A nanobody against a DUF1573 domain-containing protein from Flavobacteriales

Target sequence: MQEGAAEITFSKHEHDFGTIPEGEKAETVFEFKNTGKSALIITNAKATCGCTVPEWPKEPIAPGESGKISVIFNSKGRPGKNSKTVTLTTNTAKGKESVVIKANVTPKVKPS

Starting nanobody, numbered sequentially along the chain: EVQLVESGGGLVQAGGSLRLSCVASGITISDNAMAWYRQPPGNERDWVATIYRDQALYADSVKGRFTVSRDNAKNTLYLQMNSLEPEDTATYYCWDLNNEIWGQGTLVTVSS

Folding the sequences together gives this model.
């Protein structure tokens, strides 16, 4: 019996920036709630190349409380369709939780 | 009947080191998420460090100076504090996130 397990519930699991021009930095926030019975901890947050997670809660999040994960996608050098995964290392039953961002990056057109 | 008892606090000069202990009785802490908090005089309780399995997370103000660990055979949580600064002066509490219990605290005073 796993008593007091933390559980994370995101308001969205994916964010699509749509079509953006190359060079743009696009930002979104994934809001979540600790829907478990014990404090939620996020020990690490990693993103695939092109994304950064500048802010995520470092301290324990009590049951019923909410938090935010900020994600920035830098489209420079990444034309075309992009799908990037942000992975959180947590004390939830799965141990890892993820969200996805998507973007279609229009290439920068050089002056001729 | 479940208790967490902190010890190892005291007066130390800046630049010094202390190791705090938190002995658990009535519960086994080996698989629990455990944390250290501190309450500076006249201030609210601040998060210091969290340990869960083989992962540790630290507040920015203590990263690189403090190390949280545990000894499962002794059912004890430790906080090794190095390079202490006057700003580290506080009552330090351990907290079992799984059982939601606090210790009584141990006072650390860092003089300049």
């Amino acid at each position: 019996m796993q008593e007091g397990a933390a559980e994370i519930t995101f308001s969205k699991h994916e964010h699509d920036f749509g079509t953006i021009p190359e060079g743009e930095k696009a930002e979104t926030v994934f809001e979540f709630k600790n829907t478990g019975k014990s404090a939620l901890i996020i020990t690490n947050a990693k993103a695939t190349c092109g994304c950064t997670v500048p802010e995520w809660p470092k301290e324990p999040i009590a049951p019923g409380e909410s938090g935010k994960i900020s994600v920035i996608f830098n489209s420079k050098g990444r034309p075309g369709k992009n799908s990037k995964t942000v992975t959180l290392t947590t004390n939830t039953a799965k141990g890892k939780e993820s969200v996805v961002i998507k973007a279609n990056v229009t290439p920068k057109v050089k002056p001729s | 009947e479940v208790q967490l008892v902190e010890s190892g606090g005291g007066l130390v000069q800046a630049g010094g080191s202390l190791r705090l202990s938190c002995v658990a009785s009535g519960i086994t802490i080996s698989d629990n998420a455990m944390a250290w908090y501190r309450q500076p005089p006249g201030n609210e309780r601040d998060w210091v460090a969290t340990i869960y399995r083989d992962q540790a997370l630290y507040a920015d103000s203590v990263k690189g100076r403090f190390t949280v660990s545990r000894d499962n055979a002794k059912n004890t949580l430790y906080l090794q504090m190095n390079s202490l600064e006057p700003e580290d002066t506080a009552t330090y509490y351990c907290w079992d996130l799984n059982n939601e219990i606090w210790g009584q605290g141990t006072l650390v005073t860092v003089s300049s």

All structures and outcomes here are predictions from a structural model, unverified by measurement.

The first design carries p.Leu57Arg + p.Glu100Tyr and ranks worse than the starting nanobody, which remains the template. Leu57 in CDR2 rests against the target's Thr43 and Lys58, while Glu100 in CDR3 only brushes its Lys37, Ser38 and Pro63. The variant cannot be placed reliably. Charge may matter, since the edits add a cation near one target lysine and remove an anion near another.

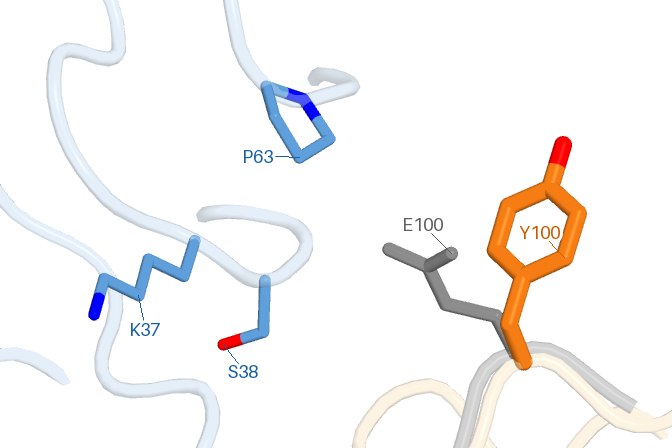
The p.Glu100Tyr edit, overlaid on the earlier pose near the target's Lys37, Ser38 and Pro63, with the old side chain gray, the new one orange and target residues blue. Dashes in these pictures mark polar contacts in a single prediction; the text goes by what most predictions agree on, which may be fewer bonds.

With p.Asp54Gly + p.Leu97Ile, predicted affinity increases. Position 54 in CDR2 makes no lasting contact before or after. In CDR3, Ile97 keeps the leucine's contacts with the target's Ala39 and Pro60 and adds Ile41, while the binder's Trp95 gains Ala39. Isoleucine's branching may fit this nonpolar patch better, though glycine could also help by easing the CDR2 turn. This design becomes the template.

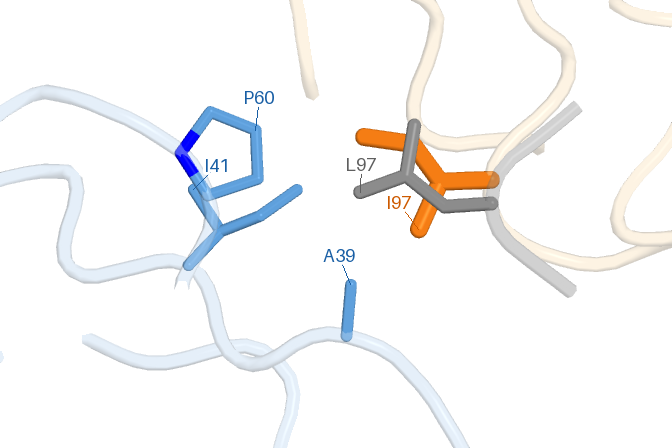
The p.Leu97Ile edit beside the target's Ala39, Ile41 and Pro60.

Next, p.Thr50Met + p.Gln55Leu brings a large predicted loss. In the template's CDR2, Thr50 touches the target's Ile41 and Gln55 lies against its Thr43. Both replacements give up a polar group, and leucine cannot form the hydrogen bond that Gln55 makes to Thr43 in the starting design. No dependable binding mode emerges to show which matters.

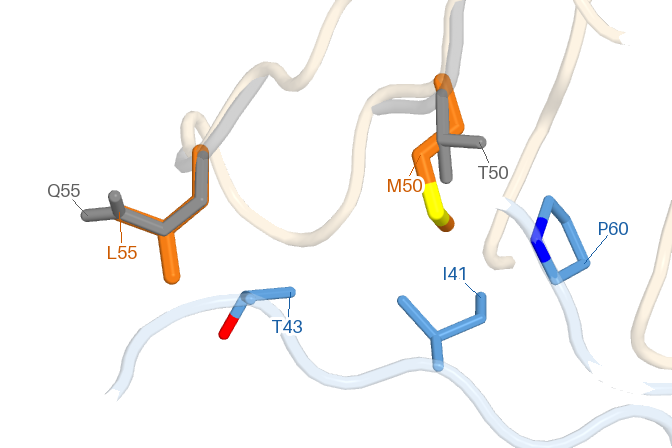
The p.Thr50Met and p.Gln55Leu edits, overlaid on the earlier pose by the target's Ile41, Thr43 and Pro60.

The design with p.Thr50Ile + p.Ile97Leu ranks far worse. Both positions touch the target's Ile41 in the template, but the variant's placement is uncertain. Since the starting nanobody docks with Leu97, suspicion falls more on Ile50, which trades a hydroxyl for extra hydrocarbon, although neither edit is tested alone.

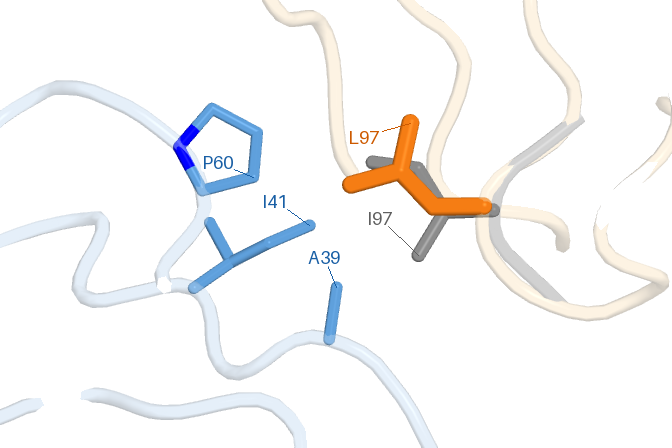
The p.Ile97Leu edit, superimposed on the earlier pose near the target's Ala39, Ile41 and Pro60.

Computed binding goes down sharply with p.Ala33Thr + p.Ile97Met. Ala33 in CDR1 only grazes the target's Ile41, whereas Ile97 sits against its Ala39, Ile41 and Pro60. Threonine adds bulk, and methionine replaces a compact side chain with a flexible one. Either could disturb the fit, but the model offers no trustworthy complex.

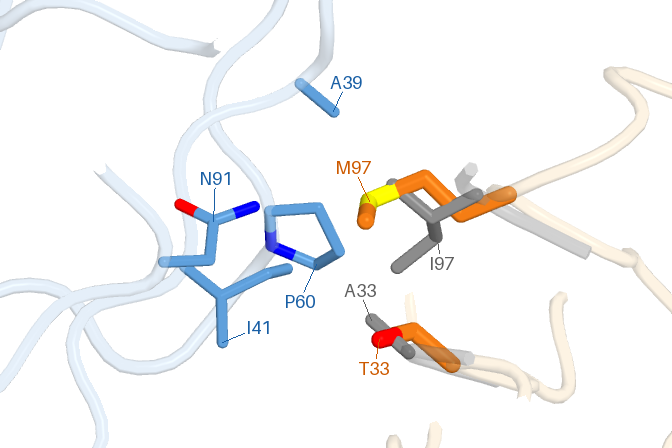
The p.Ile97Met and p.Ala33Thr edits with the target's Ala39, Ile41, Pro60 and Asn91.

The pair p.Tyr52Asp + p.Trp95Tyr is much inferior by the score. The template's Tyr52 in CDR2 contacts the target's Thr43 and Asn91, and its Trp95 in CDR3 covers the target's Ala39 and Pro60. The variant finds no clear orientation. Shrinking both side chains probably costs packing surface, and aspartate brings a charge to a spot where the tyrosine's partners are neutral.

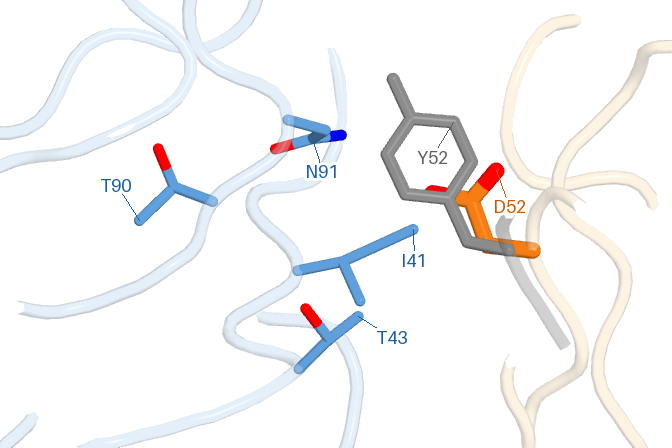
The p.Tyr52Asp edit near the target's Ile41, Thr43 and Asn91.

For p.Tyr52Met + p.Leu57Phe, predicted affinity decreases steeply. The original residues both touch the target's Thr43, with Tyr52 also reaching its Asn91 and Leu57 its Lys58. The edits keep both positions hydrophobic, so shape may matter more than greasiness here. Without a credible docked structure, that remains a guess.

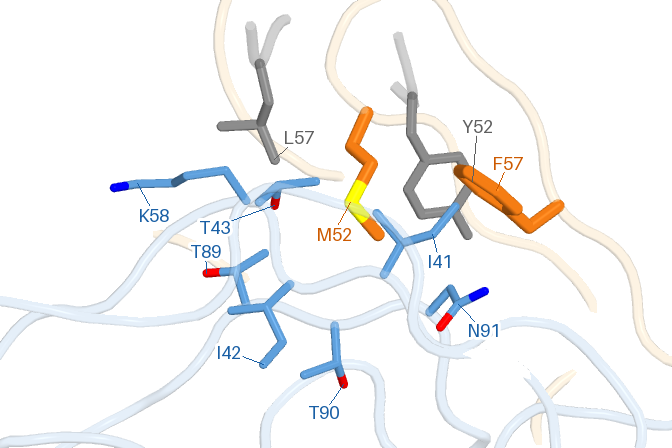
The p.Tyr52Met and p.Leu57Phe edits around the target's Ile41, Thr43, Lys58 and Asn91.

Combining p.Leu57Trp + p.Ile97Lys gives a large predicted loss. Tryptophan is much bulkier than the leucine lying against the target's Thr43 and Lys58. Lysine puts a charge where Ile97 meets the target's nonpolar Ala39, Ile41 and Pro60, and burying it there would probably be costly. The new contacts cannot be assigned with confidence.

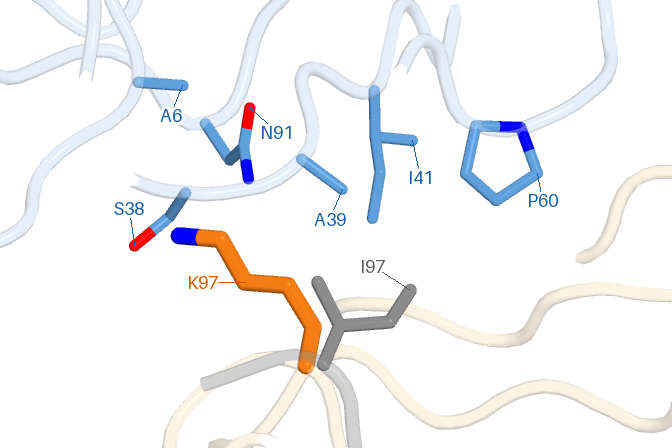
The p.Ile97Lys edit, overlaid on the earlier pose among the target's Ala39, Ile41 and Pro60.

The design with p.Thr50Asn + p.Leu57Val ranks worse. Asn50 keeps the contact with the target's Ile41, adds Pro60 and hydrogen bonds to the backbone of Lys58. Val57 retains the leucine's partners, Thr43 and Lys58. The binder's Ala33 also settles against the target's Ile41 and Asn91, and its Tyr37 against Pro60. These gains do not explain the lower rank.

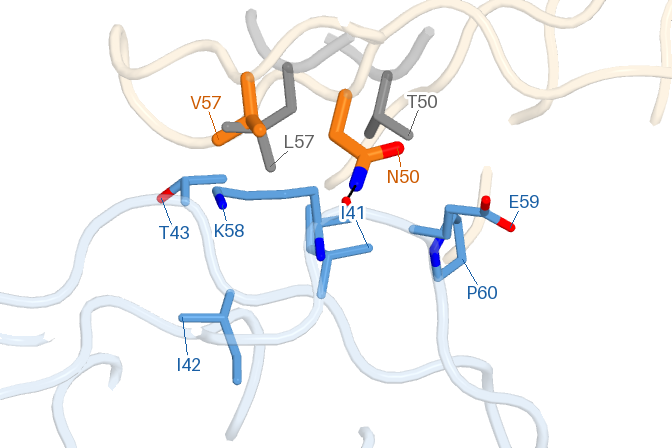
The p.Leu57Val and p.Thr50Asn edits beside the target's Ile41, Thr43, Lys58 and Pro60.

With p.Tyr52Thr + p.Glu100Tyr, computed binding goes down a long way. Threonine is probably too short to reproduce the contacts of Tyr52 with the target's Thr43 and Asn91, and Tyr100 again removes the acid near the target's Lys37 and Ser38. The complex is too uncertain to separate these effects.

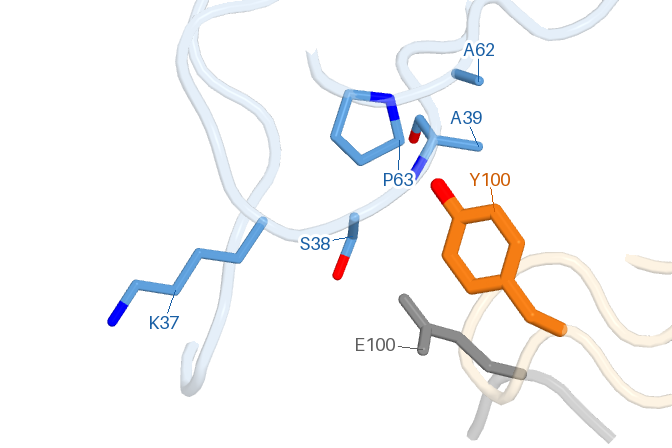
The p.Glu100Tyr edit near the target's Lys37, Ser38 and Pro63.

The double serine design, p.Thr50Ser + p.Tyr52Ser, is far inferior by the score. Where Thr50 packed against the target's Ile41, Ser50 only skims Ile41 and Pro60. Ser52 likewise retains just a faint touch on the target's Thr43 and Asn91. Elsewhere, the binder's Ala33 gains the target's Asn91, Tyr37 gains Pro60, and Arg53 hydrogen bonds to the backbone of Thr92. These apparently cannot offset the thinner CDR2 packing.

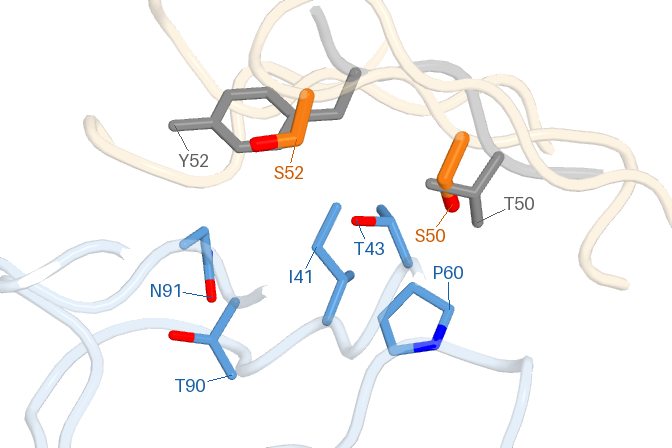
The p.Tyr52Ser and p.Thr50Ser edits with the target's Ile41, Thr43, Pro60 and Asn91.

Predicted affinity decreases with p.Thr50Phe + p.Leu57Asn. Phe50 extends the threonine's contact with the target's Ile41 to Thr43 and Pro60, so a large ring can be accommodated. Asn57 exchanges the leucine's packing against the target's Thr43 and Lys58 for hydrogen bonds to the backbone of Ile42 and Lys58. Those bonds may not repay the cost of stripping water from an amide.

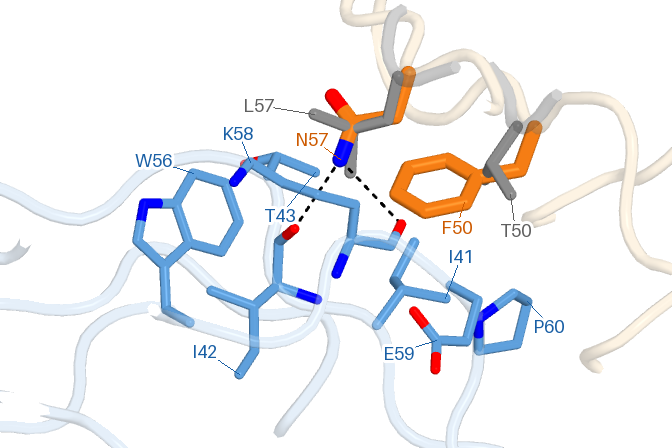
The p.Leu57Asn and p.Thr50Phe edits by the target's Ile41, Ile42, Thr43, Lys58 and Pro60.

A large predicted loss follows p.Thr50Val + p.Leu57Pro. Valine mimics the threonine beside the target's Ile41 but lacks its hydroxyl. Proline shortens the side chain facing the target's Thr43 and Lys58 and removes a backbone NH, which could distort this stretch of CDR2. The nanobody no longer docks convincingly.

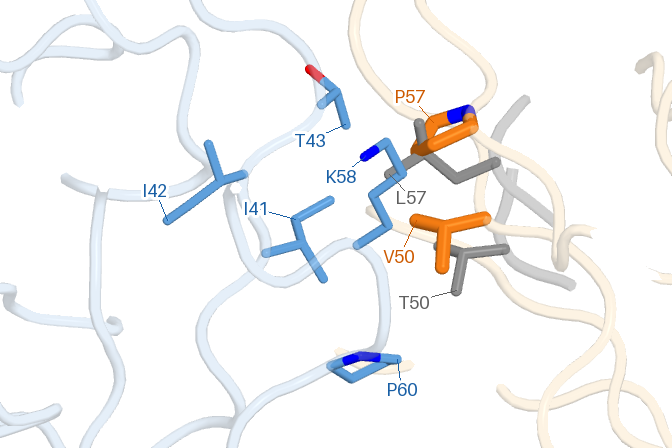
The p.Leu57Pro and p.Thr50Val edits near the target's Ile41, Thr43 and Lys58.

The design with p.Ala33Gly + p.Leu57Glu ranks much worse. Glycine removes the methyl group that grazes the target's Ile41 and may loosen CDR1. Glutamate could in principle pair with the target's Lys58, but it gives up the leucine's nonpolar contact with that residue and Thr43. No reliable structure supports such a salt bridge.

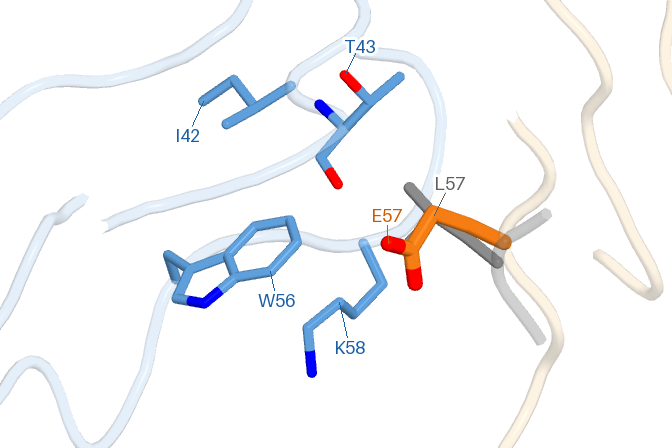
The p.Leu57Glu edit beside the target's Ile42, Thr43 and Lys58.

Under p.Ala33Val + p.Leu57Ile, computed binding goes down heavily. Both edits introduce branching next to the backbone, one near the target's Ile41 and the other against its Thr43 and Lys58. The binding mode is left unresolved, and the old contacts do not explain so large a response to modest changes.

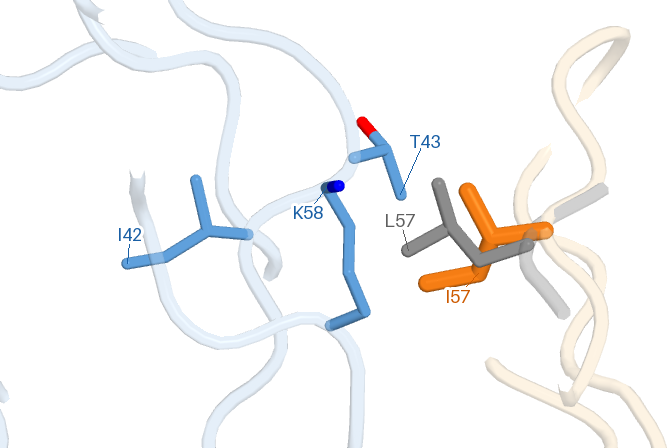
The p.Leu57Ile edit with the target's Ile42, Thr43 and Lys58.

For p.Leu57Gln + p.Ile97Val, the predicted loss is again large. Glutamine makes the contact with the target's Thr43 and Lys58 more polar, and valine trims a carbon from the side chain meeting its Ala39, Ile41 and Pro60. Reduced nonpolar packing is a plausible cause, though the variant's position on the target is unclear.

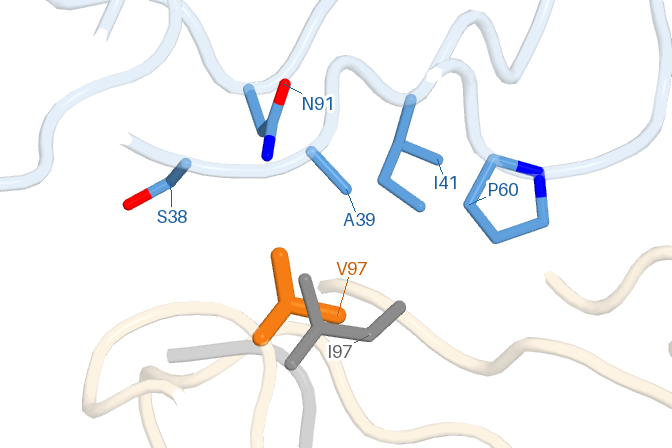
The p.Ile97Val edit near the target's Ala39, Ile41 and Pro60.

The design with p.Tyr52Ile + p.Asn98Tyr ranks better and becomes the template. Ile52 leaves the tyrosine's partners, the target's Thr43 and Asn91, for Ile41, a good nonpolar match. In CDR3, where Asn98 had no persistent contact, Tyr98 lies against the target's Gln2 and hydrogen bonds to its Asn91. The binder's Arg53 gains a salt bridge with the target's Glu3, while Leu57 loses Lys58, and Trp95 and Ile97 lose Ala39. The edits may be complementary, with Tyr98 taking over Asn91 as position 52 releases it, but neither can be credited alone.

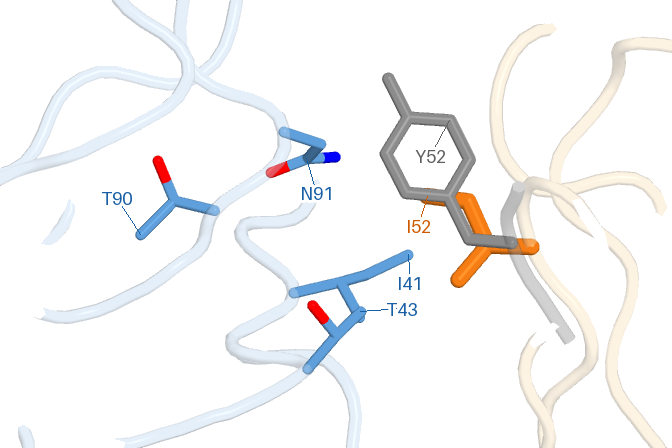
The p.Tyr52Ile edit among the target's Ile41, Thr43 and Asn91.

This design is the best overall, carrying p.Tyr52Ile + p.Asp54Gly + p.Leu97Ile + p.Asn98Tyr. It ranks far better than the starting nanobody, and its predicted interface is of moderate confidence.

Final sequence: EVQLVESGGGLVQAGGSLRLSCVASGITISDNAMAWYRQPPGNERDWVATIIRGQALYADSVKGRFTVSRDNAKNTLYLQMNSLEPEDTATYYCWDIYNEIWGQGTLVTVSS

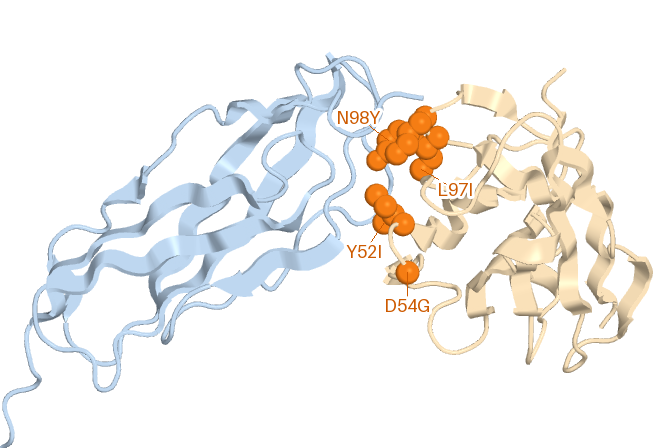
The whole final complex, with the target pale blue, the binder pale orange and side chains that differ from the start as orange spheres.

The predictions favor a binder that covers the target's nonpolar loop residues and adds polar contacts nearby. The binder's framework Trp47 spans the target's Lys58, Glu59 and Pro60, Trp95 also rests on Pro60, and the branched Ile52 meets Ile41. The target's Thr43, on a strand, takes packing from Leu57 and both packing and a hydrogen bond from Gln55. A tyrosine at binder position 98 offers a ring to the target's Gln2 and a hydrogen bond to its Asn91, while the positive Arg53 pairs with its Glu3.

The predictions also favor keeping the binder's Ala33, Thr50 and Leu57, since every design replacing one ranks worse, and Ile97, although it is not among the final design's main contacts. They disfavor small polar residues at 52, lysine at 97 and tyrosine at 100. Because every edit comes with a partner, these are leanings and not single-residue rules. Extra contacts or hydrogen bonds alone do not guarantee a predicted gain.